Engineer: The target is an Arm DNA-binding domain-containing protein from Chitinophagaceae: MCKCSKIRRDGTSLIFIQYCYTSDKRTLLNTEVAIPPAYWKRSRIAANLPEIFGDPEALNKRLKAMLRIVEDIISHAVQKKIIDLLTFVKGTFKPDVGEKML

The starting nanobody, numbered sequentially along its chain, is: DVQLQESGGGSVQAGGSLTLSCTASGLTSSNYGMGWYRQAPGKERELIATIYGNGYIYYKDSVQGRFIITRDNTGDNTKSTVTLQMNRLKPEDTAVYYCNTLIFGRGKETWGQGTRVTVSS

Computed backbone of the complex, before any changes:
């Protein structure tokens, strides 16, 4: 599940991935994607996002890919019985999927 | 696709040391783990060491304290080099050692061609 952060000076908010793996334990993962909150609807970036903030289709694809990565990290950590799941997931996840590497 | 280049290995007397190296190329993000498995004749391939993006390291009990895995911090996210320093080698460490990468989000593992390590008495 993705959430928006507090509004920054440029009118945008960072999008975070939240996973609750127990009833009282959760992790928030910074996607480094920022848009005006008005364009964040039902866990998606709206198609009418102004061009200066990026391509909403490409950004939504990146967010989906990040969600799959987080789920895979969690599944792996559970399988390997890693003791501090929250610290492992937060340290291992990098929001660089779908970016140009050059 | 990710490609692996392995180097190192060879023959050494018991008590000796060897270093294995593995370079992964074709990486598209930093969401991966890298490490080594080994396979002795007549045995199943077994995981011996893995290093993850946050620096967390796994060692199989029988190599803990003798083997040291490290990763090169070059900053180029398309390539990663990990090194396995194998100290106080024993004849039971004789095996083919395979570099392995696990790419999170794809669920796909990539395997090296294998590097022979022989430890004689």
């Amino acid at each position: 599940m993705c959430k928006c952060s507090k509004i920054r000076r440029d009118g945008t908010s960072l999008i975070f991935i939240q996973y609750c793996y127990t009833s009282d334990k959760r992790t928030l993962l910074n996607t480094e994607v920022a848009i005006p909150p008005a364009y964040w609807k039902r866990s998606r970036i709206a198609a009418n996002l102004p061009e200066i903030f990026g391509d909403p289709e490409a950004l939504n694809k990146r967010l989906k890919a990040m969600l799959r990565i987080v789920e895979d990290i969690i599944s792996h950590a559970v399988q390997k019985k890693i003791i501090d799941l929250l610290t492992f997931v937060k340290g291992t996840f990098k929001p660089d999927v779908g970016e140009k590497m050059l | 696709d990710v490609q692996l280049q392995e180097s190192g290995g060879g023959s050494v007397q018991a008590g000796g040391s060897l270093t294995l190296s593995c370079t992964a190329s074709g990486l598209t993000s930093s969401n991966y783990g890298m490490g080594w498995y080994r396979q002795a004749p007549g045995k199943e391939r077994e995981l011996i060491a893995t290093i993850y993006g946050n620096g967390y390291i796994y060692y199989k009990d029988s190599v803990q304290g003798r083997f040291i895995i490290t990763r090169d911090n070059t900053g180029d996210n398309t390539k990663s080099t990990v090194t396995l320093q194998m100290n106080r080698l024993k004849p039971e460490d004789t095996a083919v050692y395979y570099c392995n990468t696990l790419i999170f989000g794809r669920g796909k593992e990539t395997w090296g061609q294998g590097t022979r390590v022989t430890v004689s008495s």

Analyst: All structures and binding effects here are computed predictions, not laboratory measurements.

Engineer: What do N54G, Y56R and L102Y do to the nanobody?

Analyst: Predicted affinity is higher, making this mutant the incumbent. In CDR2, G54 gives up asparagine's packing against target G91 and T92, while R56 reaches target T87 and G91 as well as F88. In CDR3, L102 lay against target H76, whereas Y102 hydrogen-bonds to target D72. Any of the three could be responsible.

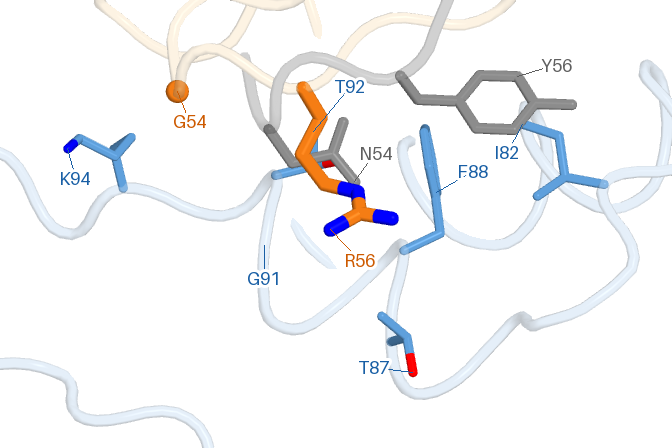
Y56R and N54G near target T87, F88, G91 and T92, with old side chains gray, new ones orange and target residues blue. Only one of the repeated predictions is pictured each time, with dashes for its possible hydrogen bonds; only those that persist from model to model count as bonds in the text.

Engineer: And T28S, R56Y and G105Q on top of that?

Analyst: The mutant underperforms in silico, so the incumbent stays. In CDR1, S28 gains contact with target M101. In CDR3, Q105 meets target I69 and keeps its backbone hydrogen bond to target D72. Y56, however, retains only target F88. The changes' separate effects are unresolved.

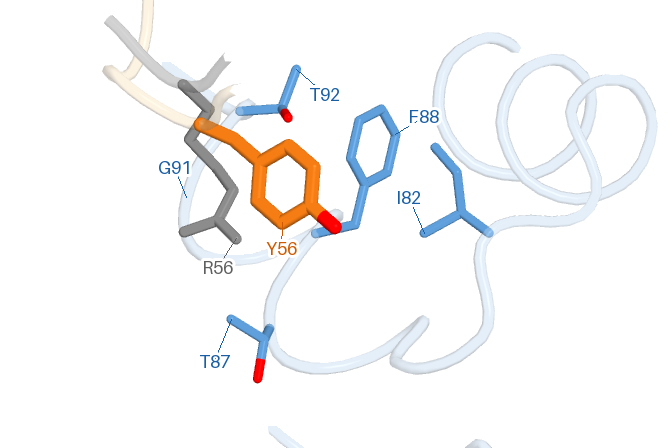
R56Y near target T87, F88 and G91.

Engineer: How about Y58H with G107Y?

Analyst: The predicted effect is positive, and both carry forward. H58 rests against target I82, where tyrosine had no stable partner. G107 only grazed target D72, while Y107 lies against target R68 and D72, and the binder's G105 backbone gains a hydrogen bond to that arginine. Fuller coverage of this helix may help, although binder F104 loses contact with target T92.

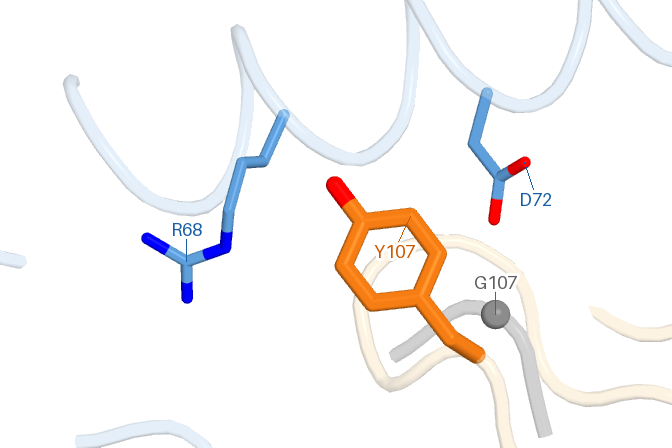
G107Y beside target R68 and D72.

Engineer: What happens with N31Y, G54N and R56T?

Analyst: Predicted affinity is far lower, and none is kept. In CDR1, N31 hydrogen-bonded to the target backbone at K94 and D96; Y31 keeps the first bond and adds contact with target F93. N54 and T56 bond to the target backbone around G91, but R56's contacts with target T87 and F88 disappear. The binder also shifts, and its Y52 loses packing against target H76. New hydrogen bonds apparently cannot offset the disturbed fit.

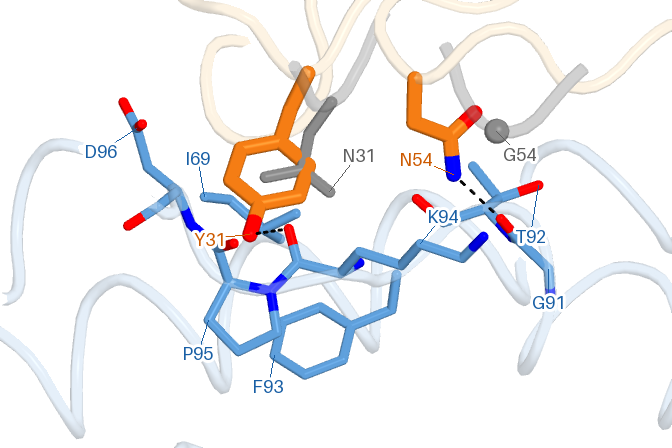
N31Y and G54N near target I69, G91, T92, F93 and K94.

Engineer: What about N31L with F104Y?

Analyst: This is expected to be a much weaker binder, and it is dropped. Leucine cannot make asparagine's side-chain hydrogen bonds, and tyrosine adds a hydroxyl to a CDR3 ring that sat against target D72, I73 and H76. Either might hurt, but the mutant's placement is too uncertain for contacts to explain the result.

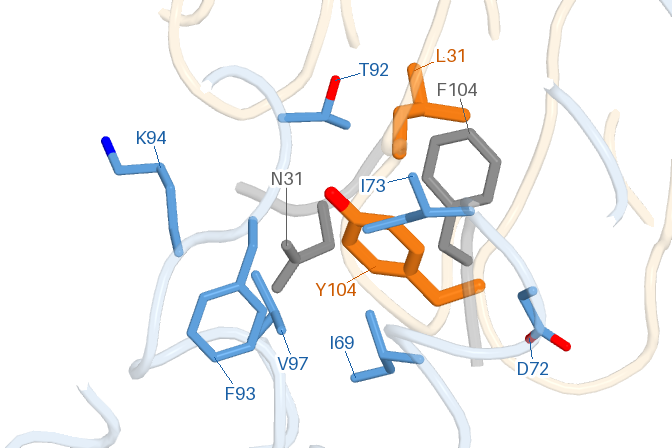
F104Y and N31L with target I69, D72, I73 and K94.

Engineer: Does T28D make a difference?

Analyst: Predicted affinity is about the same, so T28 stays. Both residues merely brush the target around G98 and K100, which suggests a peripheral position.

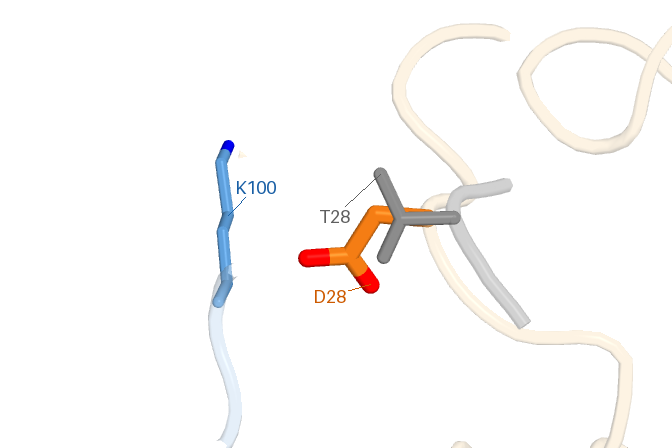
T28D near target K100.

Engineer: And Y52S together with F104Y?

Analyst: That mutant greatly underperforms the incumbent in silico. Y52 in CDR2 hydrogen-bonded to target H76 and nestled against it, F88 and T92. Now the binder shifts, and neither S52 nor Y104 holds a consistent contact. Losing the large ring at 52 plausibly removes an anchor, though that change is not isolated.

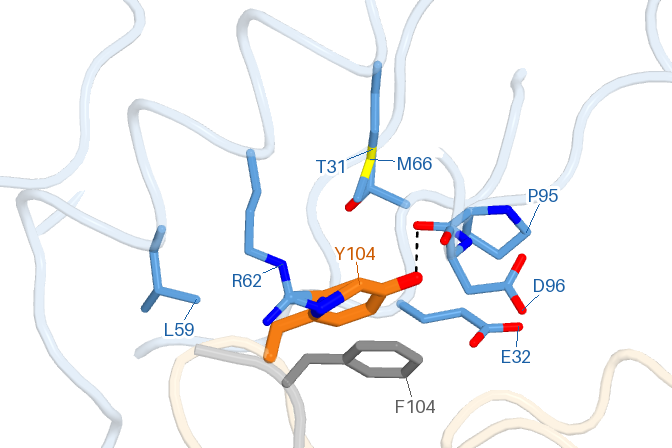
F104Y, with the old binder overlaid on the new pose, and target residues including L59, R62, M66 and P95.

Engineer: What does S29E do?

Analyst: It outperforms in silico and becomes the incumbent. This CDR1 position trades serine's hydrogen bond to the target D96 backbone for contact with target M101. Glutamate's longer reach may be the reason. Its charge might also suit nearby target K100, but no salt bridge appears.

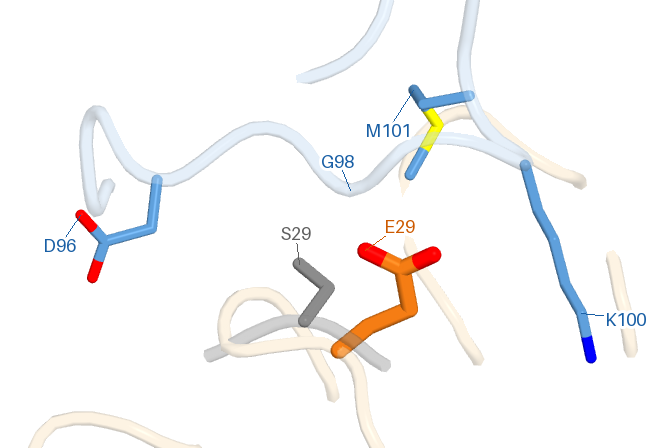
S29E near target D96, K100 and M101.

Engineer: How does R106L fare?

Analyst: The predicted effect is neutral, and R106 remains. Leucine preserves this CDR3 position's contacts with target K100 and M101 while removing a positive charge beside the lysine. That repulsion seems to cost little.

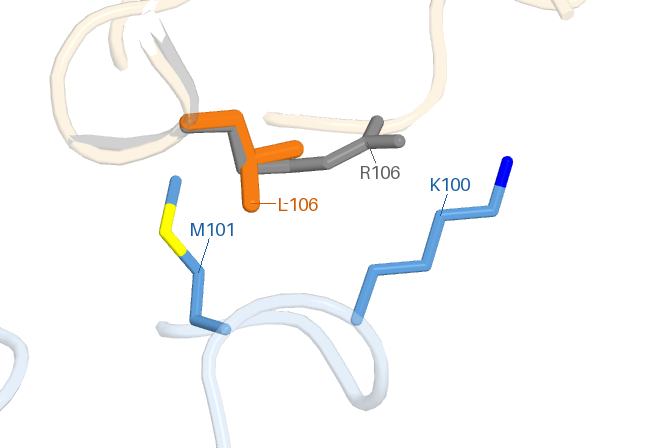
R106L beside target K100 and M101.

Engineer: What about G105K and Y107F?

Analyst: Predicted affinity is much lower, so both are discarded. K105 touches target I69, but glycine's backbone hydrogen bonds to target R68 and D72 are gone. F107 keeps target D72 and loses R68, while binder E29 parts from target M101. The hold on the helix appears to loosen, through either change or both.

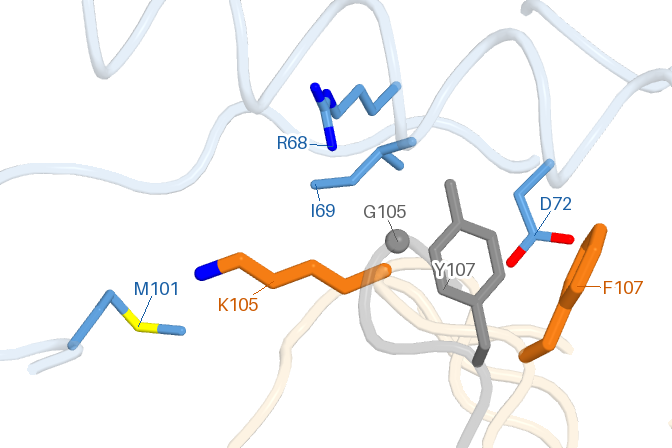
G105K and Y107F near target R68, I69 and D72.

Engineer: And restoring three starting residues with R56Y, H58Y and Y107G?

Analyst: The predicted effect is strongly negative, and the incumbent stands. Y56 still meets target T87 and F88, and Y58 meets target I82. G107, though, loses target R68 and scarcely reaches D72, and binder E29 and R106 lose contacts too. The missing ring at 107 is the likeliest cause, but it is not tested alone.

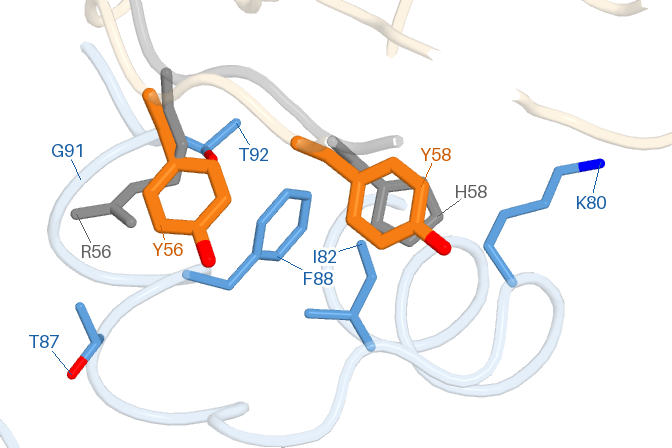
R56Y and H58Y near target I82, T87 and F88.

Engineer: What does F104Y do by itself?

Analyst: It is expected to give a far weaker binder, so F104 stays. Tyrosine retains target D72, I73 and H76, adds T92, and hydrogen-bonds to the histidine. Meanwhile binder Y52 loses both its bond and its packing with that histidine. The added hydroxyl may compete with an existing partner, and this change could account for much of the loss in both earlier mutants containing it.

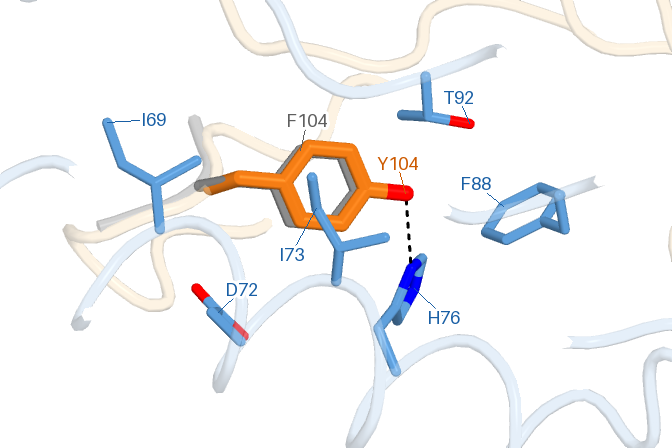
F104Y among target D72, I73, H76 and T92.

Engineer: And G105K alone?

Analyst: It underperforms by a wide margin in silico and is rejected. Contact with target I69 again replaces the backbone bonds to target R68 and D72, even with binder Y107 present. Glycine probably lets the loop sit close to the helix. The earlier glutamine kept the bond to target D72, so lysine's charge or length may matter beyond simply having a side chain.

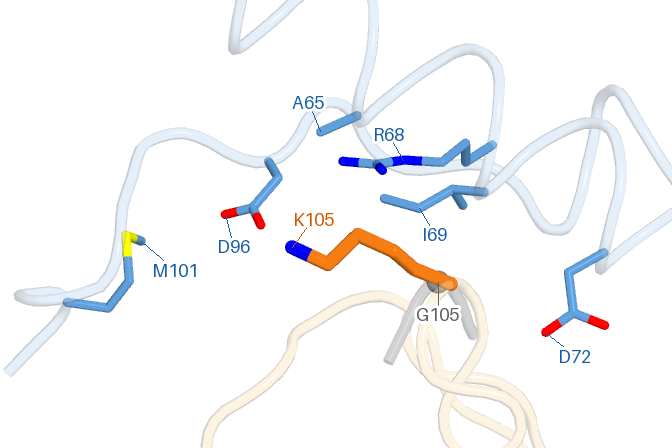
G105K near target R68, I69 and D72.

Engineer: What about reversing a charge with R56E?

Analyst: Predicted affinity hardly moves, and R56 is retained. Arginine lies against target T87 and F88, glutamate against target F88 and G91. Positive charge therefore seems unnecessary here; the aliphatic part of either side chain may suffice.

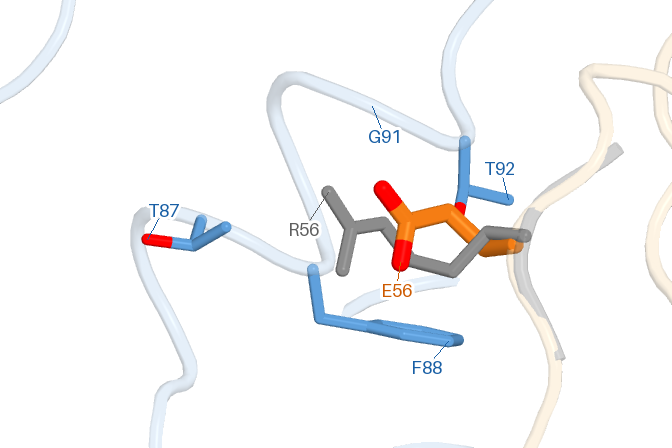
R56E near target T87, F88 and G91.

Engineer: How does S30K compare?

Analyst: It performs about as well as the incumbent in silico and is not adopted. This CDR1 position keeps contact with target K94 and exchanges a hydrogen bond to target D96 for packing against it, apparently an even trade.

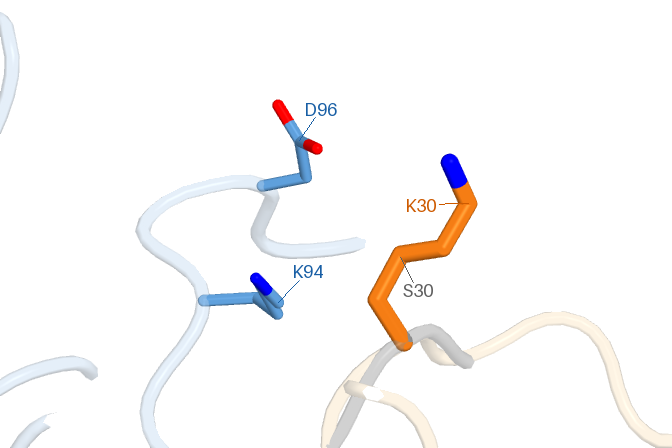
S30K beside target K94 and D96.

Engineer: And S30N?

Analyst: Expected binding is essentially unchanged, so S30 stays. Asparagine still touches target K94, and its hydrogen bond goes to the target D96 backbone. The position seems to accept several polar side chains.

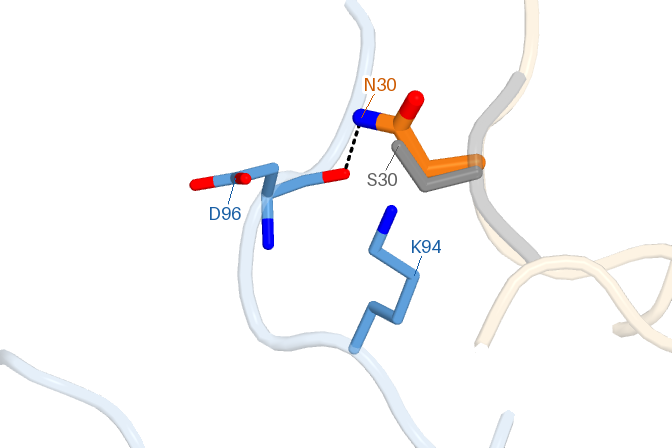
S30N beside target K94 and D96.

Engineer: Which design is best overall?

Analyst: The incumbent, carrying S29E, N54G, Y56R, Y58H, L102Y and G107Y, has a confidently modelled interface and far higher predicted affinity than the start: DVQLQESGGGSVQAGGSLTLSCTASGLTESNYGMGWYRQAPGKERELIATIYGGGRIHYKDSVQGRFIITRDNTGDNTKSTVTLQMNRLKPEDTAVYYCNTYIFGRYKETWGQGTRVTVSS

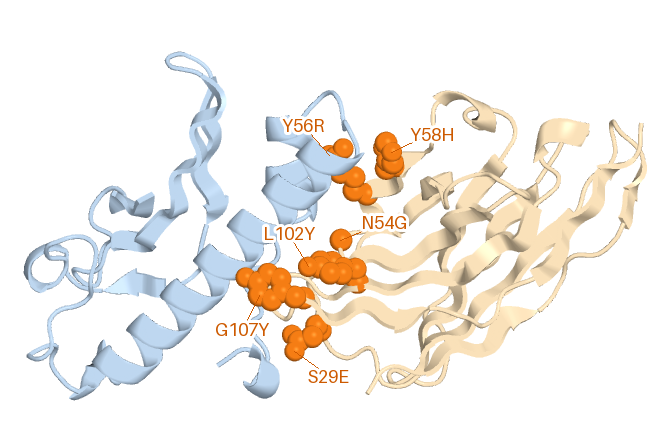
The whole final complex, with the target pale blue, the binder pale orange and side chains that differ from the start as orange spheres.

Engineer: So what does this target want from a binder?

Analyst: The predictions favor a CDR3 fitted closely to the target helix bearing R68, D72, I73 and H76. The clearest evidence supports phenylalanine at binder position 104 and glycine at 105, whose backbone supplies hydrogen bonds. Binder Y102 and Y107 add contacts around target D72, though each arrived alongside other changes.

In CDR2, the favored design has Y52 bonding to target H76 and H58 against target I82, while framework Y37 and L47 meet target K80. In CDR1, N31 bonds to the target K94 backbone. None of these is tested alone, whereas glutamate at 29, reaching target M101, raises predicted affinity by itself.

Binder positions 28, 30, 56 and 106 tolerate the single changes tried. The predictions argue against tyrosine at 104 and lysine at 105 and, less directly, against shrinking Y52 or Y107 or putting a bulky hydrophobic residue at 31. They also favor preserving the existing hydrogen bonds to the helix over adding contacts that displace them.